Client: The target is UPF0235 protein MFUM_60007 from Methylacidiphilum, and the binder is a nanobody; both chains are numbered sequentially.
Target sequence: MASARLLIKVLANAKKTELVGMHGEAIKIKLSAPPVEGKANELLLSFLSDRLEVPKGLLRIEKGEKSRLKTIVINEWLEKDSPQDFLLKTKVKKQEEER
Starting nanobody sequence: EVQLVESGGGLVQPGGSLRLSCAASGSYVELLTKAWYRQAPGKGRELVAGIRFNGKINYADSVKGRFTISRDNAKNTLYLQMNSLRPEDTAVYYCAFGSRRGLSEEALGYWGQGTLVTVSS

Co-folded model of the target and the binder:
Amino acid sequence: MASARLLIKVLANAKKTELVGMHGEAIKIKLSAPPVEGKANELLLSFLSDRLEVPKGLLRIEKGEKSRLKTIVINEWLEKDSPQDFLLKTKVKKQEEER
Amino acid sequence: EVQLVESGGGLVQPGGSLRLSCAASGSYVELLTKAWYRQAPGKGRELVAGIRFNGKINYADSVKGRFTISRDNAKNTLYLQMNSLRPEDTAVYYCAFGSRRGLSEEALGYWGQGTLVTVSS
């Protein structure tokens, strides 16, 4: 019920994983994953989980699983800001235990 | 839509114990960050204890060593064991769940109606 959606443009096989910015209506994300589609998708979901600070299990690729342009569903998104706005404003957080 | 119902509150003498339960229903509840908050009369709500979705547990300093938070994911139930209760523990206790890692009120989007705990002789 409280679901939100993200449109992502993926560039796999990059030297490092990073959020690049807007590309049209999508967020462009570079992924440092081998050119095997399943691995890039897992890295994407892990990256988004870390950035959005939500459990990975609440994220799902709804459309474009084998495409560079993907629609991601975030279940139980309760923030007033869209996930897109949240990602564009949020700095990277690498917090394993102190968060 | 996640729904939370607390139970187990009541009147107890200082030094006594109570166990609070929070029954949760709804989708994805096992994946969520879970917490207990309390609100004493005339005061704001304060965090008592939390289990973040990554498993990390936090306690307020005022309850460390006396209270234990736990969960049973198979039953979608969150617990708060409260021992060595003091009059200053008197408050309405709320369970709260959220999809974010944080334990702030803002990060916890689902709240129960509360259960009253009164510690008095």
């Amino acid at each position: 019920m409280a679901s939100a959606r993200l449109l992502i443009k993926v560039l796999a096989n990059a030297k490092k994983t990073e959020l690049v910015g807007m590309h049209g209506e999508a967020i462009k994300i570079k992924l440092s994953a081998p050119p095997v589609e399943g691995k890039a998708n897992e890295l994407l979901l892990s990256f988004l989980s870390d950035r959005l600070e939500v459990p990975k299990g609440l994220l799902r690729i709804e459309k474009g699983e084998k495409s560079r342009l993907k629609t991601i569903v975030i279940n139980e998104w309760l923030e007033k800001d869209s996930p897109q706005d949240f990602l564009l404003k949020t700095k990277v957080k690498k917090q394993e235990e102190e968060r | 839509e996640v729904q939370l119902v607390e139970s187990g509150g009541g009147l107890v003498q200082p030094g006594g114990s109570l166990r609070l339960s929070c029954a949760a229903s709804g989708s994805y509840v096992e994946l969520l960050t879970k917490a207990w908050y309390r609100q004493a009369p005339g005061k704001g709500r304060e965090l008592v204890a939390g289990i973040r979705f990554n498993g990390k547990i936090n306690y307020a300093d005022s309850v460390k060593g006396r209270f234990t938070i736990s969960r049973d994911n198979a039953k979608n139930t969150l617990y708060l064991q409260m021992n060595s209760l003091r009059p200053e523990d008197t408050a309405v206790y709320y369970c709260a769940f959220g999809s974010r890692r944080g334990l702030s009120e803002e990060a916890l989007g689902y709240w129960g109606q509360g259960t009253l705990v009164t510690v008095s002789s």
Every structure and every binding effect discussed here is computed, the effects coming from a model's score of the interface, and none is measured. The first mutant carries Y28F, in CDR1. What does Tyr28 do in the template, and does its hydroxyl matter?

Consultant: Tyr28 packs against the target's Leu58, Asn75 and Glu76, and hydrogen-bonds to Asn75. The replacement is predicted to be tolerated, with binding about the same, so the template keeps Tyr28. Phe28 holds all three packing contacts and loses only the hydrogen bond. The aromatic ring probably matters more here than the hydroxyl.

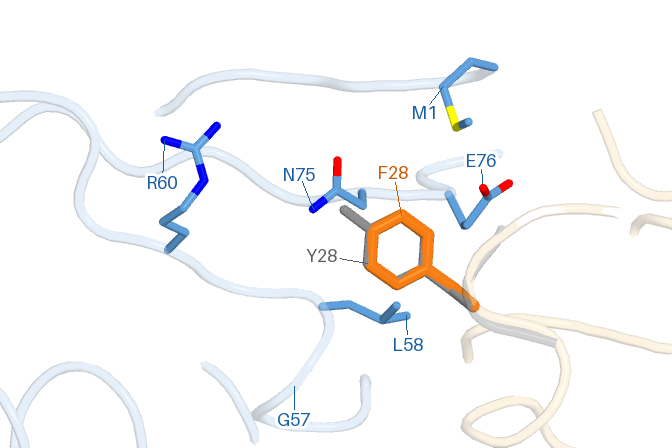
Close-up of Y28F, with the old side chain in gray, the new one in orange and target residues including Leu58, Asn75 and Glu76 in blue. In every panel, a dashed line is a polar contact in that particular model; the text goes by what most predictions agree on, which may be fewer bonds.

Client: Next is G109H, in CDR3. What is Gly109 contributing?

Consultant: Very little: with no side chain, it only grazes the target's Leu78. The replacement is predicted to boost binding, and His109 enters the template. The new side chain packs on Leu78 and hydrogen-bonds to the target's Glu79, while the binder's Arg101 gains a salt bridge with the target's Glu53. A likely reason is that a polar ring can use both a greasy and an acidic neighbor where glycine can use neither.

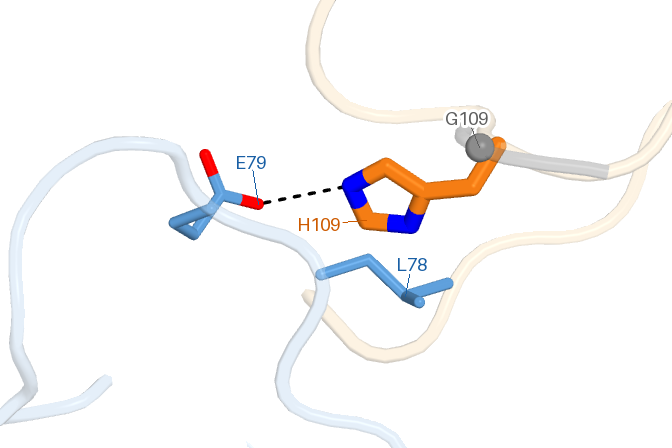
Close-up of G109H beside the target's Leu78 and Glu79.

Client: Now four replacements together: Y28F, F53L, R100K and Y110L. What do the old residues hold?

Consultant: Tyr28 has the contacts already described. Phe53, in CDR2, packs on the target's Glu53, Val54 and Pro55. In CDR3, Arg100 forms salt bridges with Glu53 and Glu79, hydrogen-bonds to the backbone of Leu52 and packs on Phe86, while Tyr110 packs on Leu78 and hydrogen-bonds to Glu76. The combination is predicted to be severely damaging, and the template stands. The model finds no reliable placement for any of the four new side chains. Y28F alone is predicted to be neutral in the starting design, so suspicion falls on the other three, but nothing here separates them.

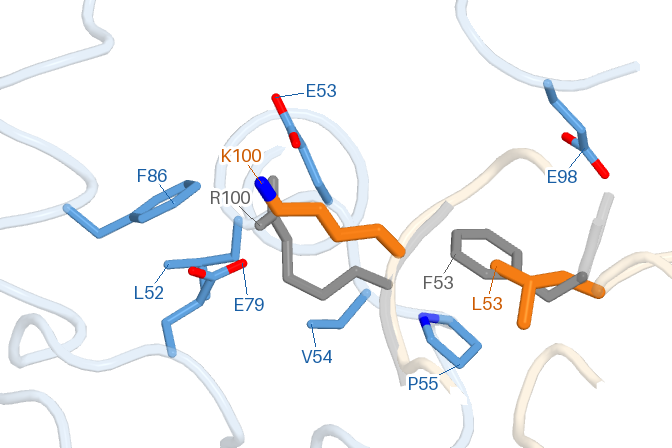
Close-up of R100K and F53L, with the target's Leu52, Glu53, Val54, Pro55, Glu79 and Phe86.

Client: Another set of four: S27F and L32F in CDR1, F53S in CDR2 and R100Y in CDR3. What is at stake?

Consultant: Ser27 and Leu32 make only marginal contact, with the target's Glu76 and Leu58 respectively. Phe53 and Arg100 carry the larger contacts just described. By the score, this mutant is far inferior to the template, which is unchanged. No trustworthy pose emerges for the new residues. Two substantial side chains are lost at once, including the positive charge facing Glu53 and Glu79, which may explain the predicted drop, though the blame can't be divided.

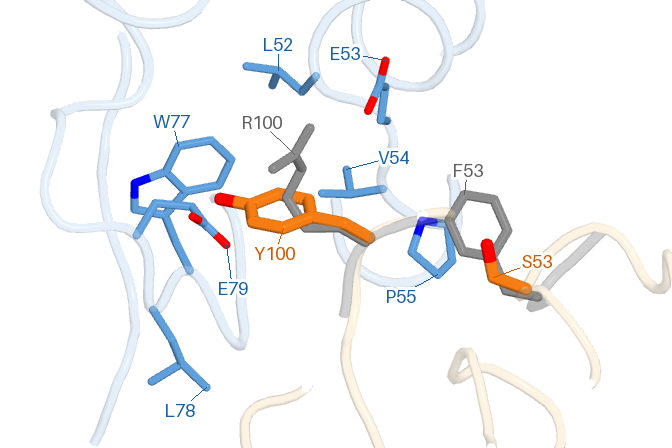
Close-up of R100Y and F53S, laid onto the template's pose, near the target's Leu52, Glu53, Val54, Pro55 and Glu79.

Client: What about Y28F, N58D, S104G and H109A together?

Consultant: Asn58, in CDR2, and Ser104, in CDR3, have no steady contact with the target. Tyr28 packs as before, and His109 packs on Leu78 and hydrogen-bonds to Glu79. The set is predicted to diminish binding greatly, so it is dropped. Phe28 keeps Leu58 and Asn75 but not Glu76; Ala109 still packs on Leu78 but has lost the hydrogen bond. Elsewhere, Arg100 loses its bond to the Leu52 backbone, and Arg101 loses its packing and salt bridge with Glu53. The weakened polar network is a plausible cause, but no single replacement can be held responsible.

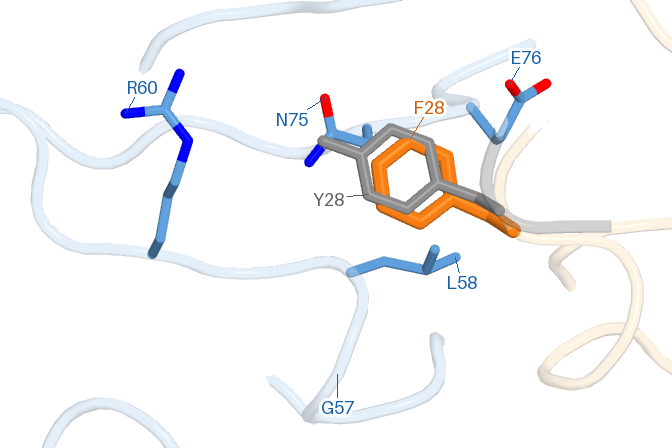
Close-up of Y28F with the target's Gly57, Leu58, Asn75 and Glu76.

Client: A single replacement now, A107L in CDR3. Does Ala107 touch anything?

Consultant: It has no steady contact with the target. Even so, the replacement is predicted to be advantageous, and Leu107 joins His109 in the template. The new side chain only brushes Glu79, so the listed contacts don't account for the gain.

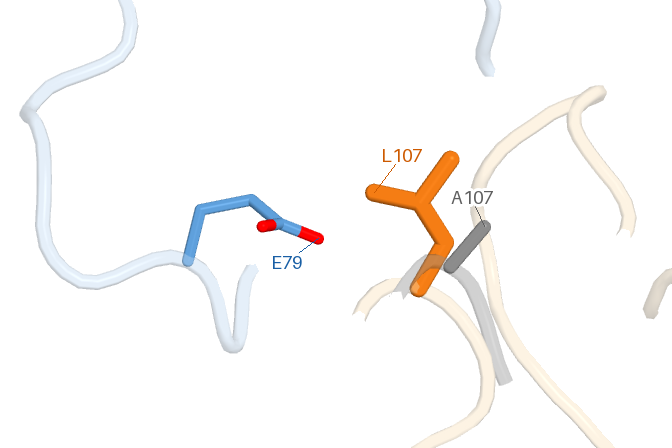
Close-up of A107L near the target's Glu79.

Client: Then F53Y, R100A, R101G and L107F. What does this set put at risk?

Consultant: Phe53 and Arg100 have their usual contacts, and Leu107 its light touch on Glu79. Arg101 packs on Glu53, pairs with it in a salt bridge and shares a backbone-to-backbone hydrogen bond with it. The predicted effect is a large loss of binding, and the template stays put. None of the four new residues is placed with confidence. The set removes two positive charges that face target glutamates, a likely part of the trouble, but the replacements aren't tested apart.

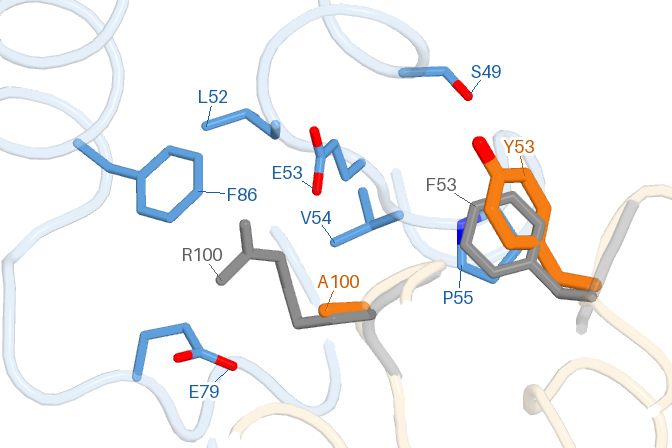
Close-up of R100A and F53Y, with the target's Leu52, Glu53, Val54, Pro55, Glu79 and Phe86.

Client: Four more: Y28F, L32F, S99P and R101Y. What are they replacing?

Consultant: Tyr28 and Arg101 act as described, and Leu32 barely meets Leu58. Ser99, in CDR3, packs on Glu76 and hydrogen-bonds to its backbone. This mutant is predicted to be superior to the template, so all four replacements are carried forward. Phe28 keeps its three packing contacts, Phe32 now packs on Leu58 and Glu76, and Pro99 packs on Glu76 and Leu78. Tyr101 gives up the salt bridge but keeps the backbone bond to Glu53, and Arg100 gains a hydrogen bond to the Glu53 backbone. Broader nonpolar packing may outweigh the lost charge, though the gain belongs to the set, not to any one member.

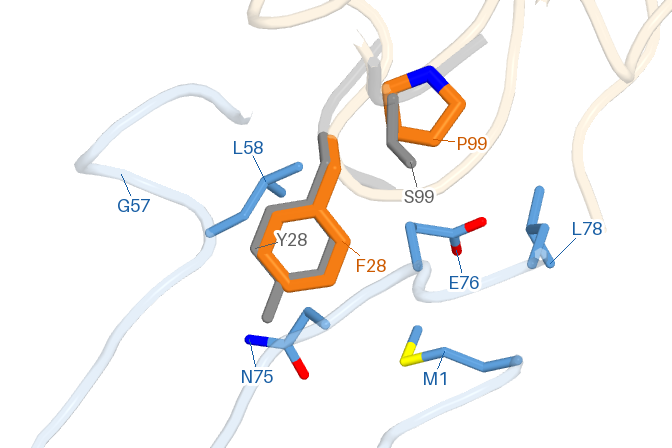
Close-up of Y28F and S99P, with the target's Leu58, Asn75, Glu76 and Leu78.

Client: With Phe28 in the template, does the larger ring of F28W help?

Consultant: Phe28 packs on Leu58, Asn75 and Glu76. Binding is predicted to be essentially unchanged, and Phe28 stays. Trp28 makes the same three contacts, while neighboring Phe32 loses its packing on Leu58. The site seems to accept another aromatic ring without rewarding its extra size.

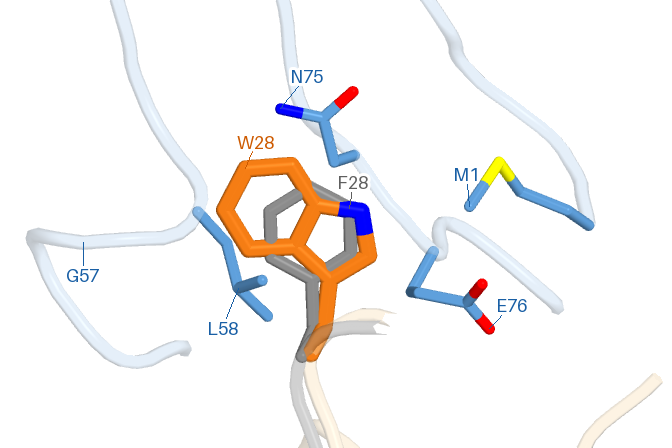
Close-up of F28W with the target's Leu58, Asn75 and Glu76.

Client: R100L isolates position 100. What does Arg100 do at this point?

Consultant: It forms salt bridges with Glu53 and Glu79, hydrogen-bonds to the backbones of Leu52 and Glu53, and packs on Phe86. The replacement is predicted to be damaging, so Arg100 remains. Leu100 packs on Val54 and Glu79 only. A neutral side chain can't pair with the two glutamates, which probably explains the loss.

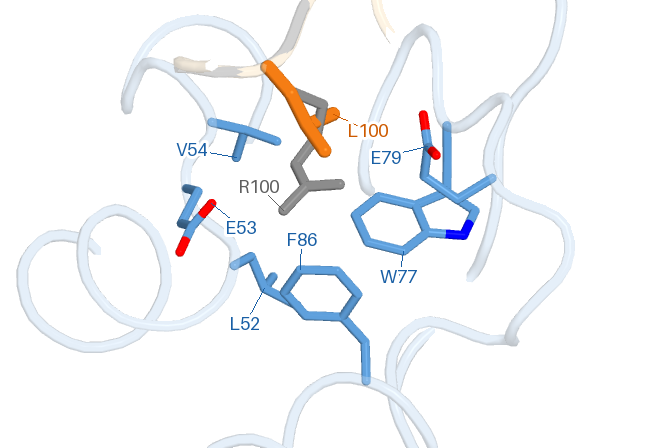
Close-up of R100L among the target's Leu52, Glu53, Val54, Glu79 and Phe86.

Client: And P99I, next door?

Consultant: Pro99 packs on Glu76 and Leu78. By the score, the Ile mutant is far inferior, and Pro99 is retained. Oddly, Ile99 touches more of the target: Val54, Leu58, Glu76 and Trp77. Arg100 loses its bond to the Glu53 backbone, but the contacts as a whole don't explain so large a predicted drop.

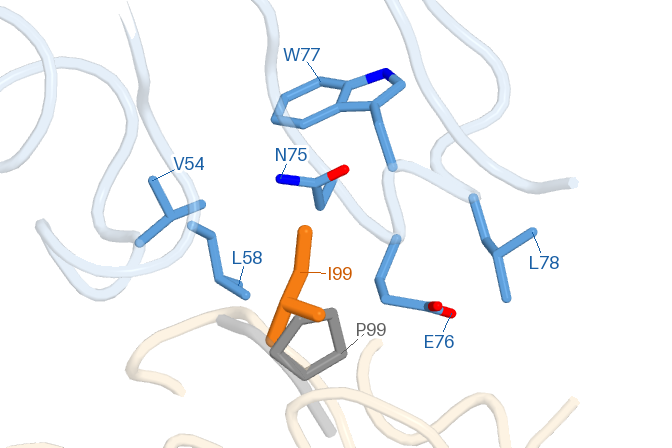
Close-up of P99I with the target's Val54, Leu58, Glu76, Trp77 and Leu78.

Client: F32R puts a positive charge in CDR1. What does Phe32 touch?

Consultant: It packs on Leu58 and Glu76. The replacement is predicted to be strongly damaging, and Phe32 stays. The model can't settle on a position for Arg32. Glu76 might seem to invite a positive charge, but a charged side chain is probably a poor substitute for an aromatic ring against Leu58.

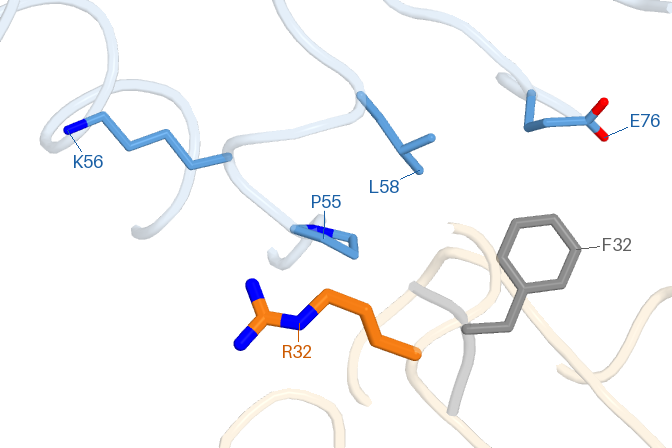
Close-up of F32R, laid onto the template's pose, near the target's Pro55, Leu58 and Glu76.

Client: How does Y110H fare?

Consultant: Tyr110 packs on Leu78 and hydrogen-bonds to Glu76. The predicted change in binding is negligible, so the template keeps Tyr110. His110 makes only slight contact with those two residues. Arg100 shifts too, losing its bond to the Glu53 backbone but gaining packing on Val54 and Glu79, which may compensate.

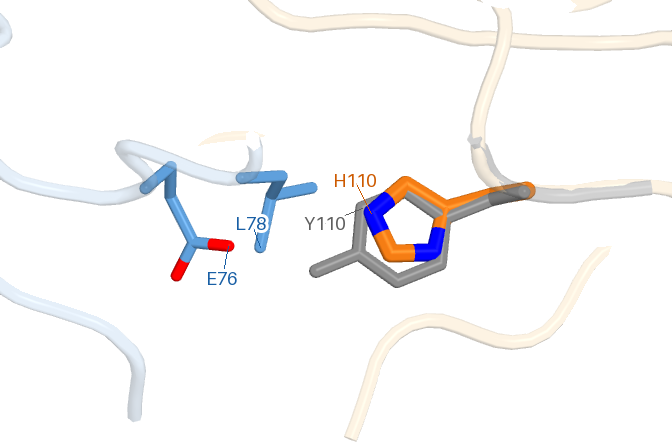
Close-up of Y110H with the target's Glu76 and Leu78.

Client: L107V trims a side chain that only brushes Glu79. Does that matter?

Consultant: Apparently not: the replacement is predicted to be tolerated, at about the template's level, and Leu107 stays. Val107 touches Glu79 just as lightly. Arg100 loses its salt bridge with Glu79 and its bond to the Glu53 backbone, yet packs on Val54 and Glu79. The two side chains are similarly nonpolar, which fits the small effect.

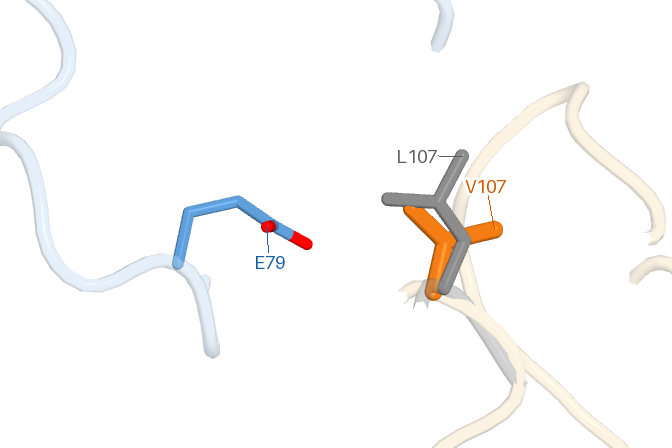
Close-up of L107V near the target's Glu79.

Client: R100G removes the Arg100 side chain altogether. What follows?

Consultant: The salt bridges, the backbone hydrogen bonds and the Phe86 packing all depend on that side chain. Binding is predicted to diminish severely, and the mutant is set aside. Gly100 merely skims Glu53, and Phe28 loses its packing on Glu76. With neither charge nor bulk, glycine probably can't replace anything Arg100 supplies.

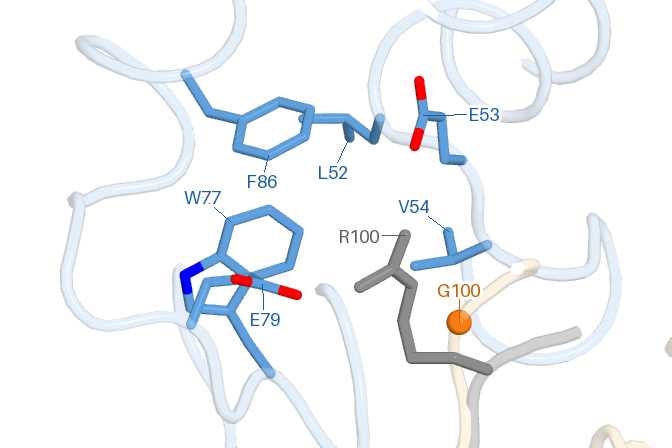
Close-up of R100G among the target's Leu52, Glu53, Val54, Glu79 and Phe86.

Client: Then F28Y, L31I, F53L and Y101D together?

Consultant: Phe28 and Phe53 pack as before, Leu31 in CDR1 packs on Pro55, Gly57 and Leu58, and Tyr101 has its backbone bond to Glu53. The set is predicted to be damaging, and none of it is kept. Tyr28 regains the Asn75 hydrogen bond but loses Glu76, Ile31 matches Leu31's contacts, and Leu53 loses Glu53. Asp101 keeps the backbone bond and packs on Glu53, where two negative charges may repel. Arg100 trades its Glu53 backbone bond for packing on Val54 and Glu79. The individual contributions remain unknown.

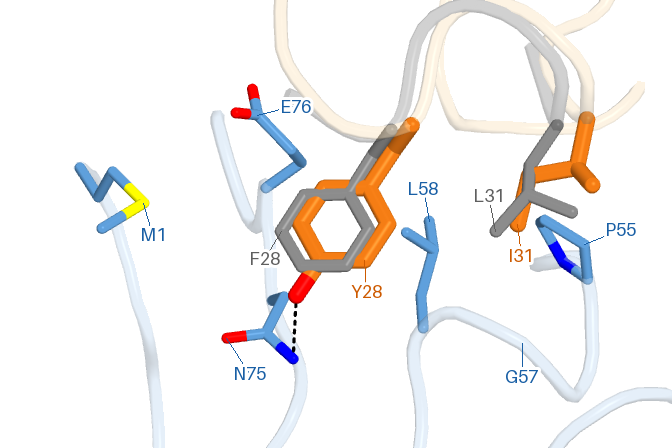
Close-up of F28Y and L31I with the target's Pro55, Gly57, Leu58, Asn75 and Glu76.

Client: Could a histidine serve at position 100, as R100H?

Consultant: It would have to replace Arg100's two salt bridges, two backbone hydrogen bonds and Phe86 packing. It is predicted to be inferior to the template, which keeps Arg100. His100 packs on Val54, Trp77 and Glu79, with no salt bridge or hydrogen bond. Histidine is mostly uncharged at neutral pH, a likely reason it falls short beside two glutamates.

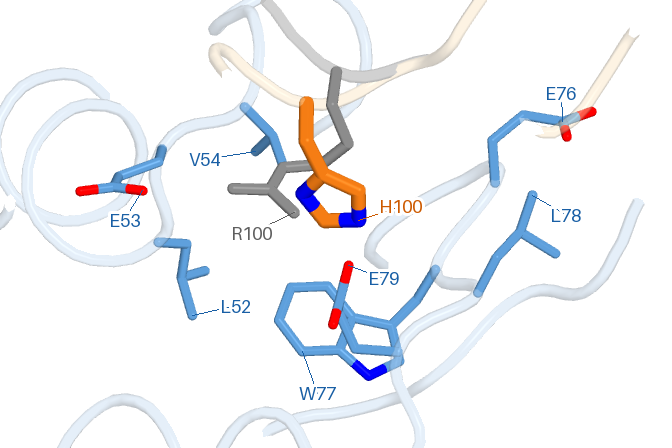
Close-up of R100H with the target's Glu53, Val54, Trp77 and Glu79.

Client: F28V tests a smaller nonpolar group against Leu58, Asn75 and Glu76. Is it enough?

Consultant: No, it is predicted to diminish binding, and Phe28 stays. Val28 reaches only Leu58. It is smaller and has no ring, so it probably covers too little of this patch.

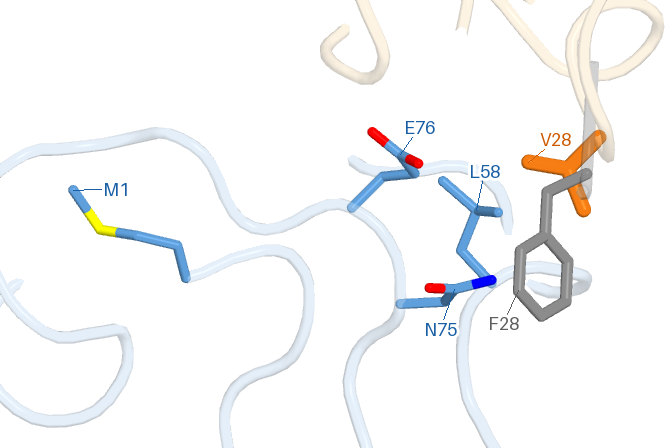
Close-up of F28V with the target's Leu58, Asn75 and Glu76.

Client: And R100P, against the same Arg100 contacts?

Consultant: The predicted damage is large, and the template is unchanged. Pro100 has no dependable placement. Like the other neutral replacements, proline can't form the salt bridges, which is probably part of the cause.

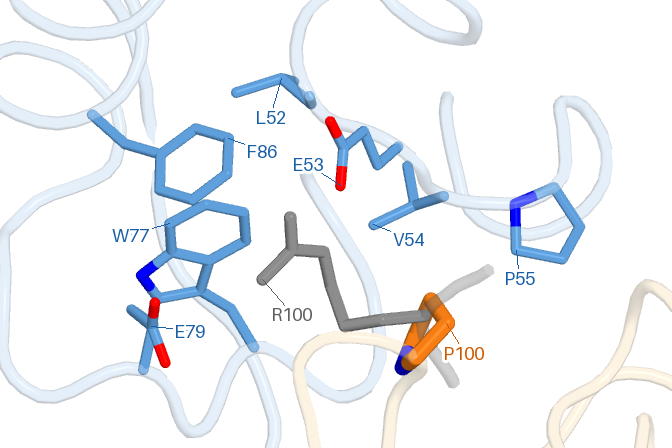
Close-up of R100P among the target's Leu52, Glu53, Val54, Glu79 and Phe86.

Client: Which design stands best overall?

Consultant: The template as it now is, with Y28F, L32F, S99P, R101Y, A107L and G109H. It is predicted to be far superior to the starting nanobody.
Final nanobody sequence: EVQLVESGGGLVQPGGSLRLSCAASGSFVELFTKAWYRQAPGKGRELVAGIRFNGKINYADSVKGRFTISRDNAKNTLYLQMNSLRPEDTAVYYCAFGPRYGLSEELLHYWGQGTLVTVSS

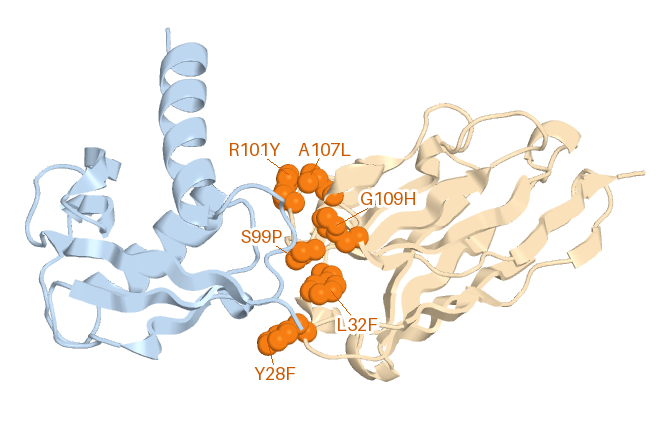
The whole final complex, with the target in pale blue, the binder in pale orange and the side chains that differ from the start as orange spheres.

Client: So what does this target want from a binder?

Consultant: The predictions favor a positive charge between Glu53 and Glu79, flanked by nonpolar and aromatic packing. Position 100 is the clearest case: keep Arg. Leu, His, Gly and Pro are each predicted to be worse on their own, while Lys, Tyr and Ala appear only in failed combinations.

Position 28 wants an aromatic ring over Leu58, Asn75 and Glu76; Phe, Tyr and Trp score alike, and Val falls short. At position 32, Phe is favored and Arg is to be avoided. Pro99 is preferred to Ile, for reasons the contacts leave unclear. His109 suits Leu78 and Glu79. Position 107 accepts Leu or Val, and position 110 Tyr or His.

Leu31 and Phe53 are sensible to keep for their packing around Pro55, but their replacements are tested only in groups. The same doubt covers Tyr101, whose backbone bond to Glu53 survives several changes; an acidic residue there is a risk, not a proven fault.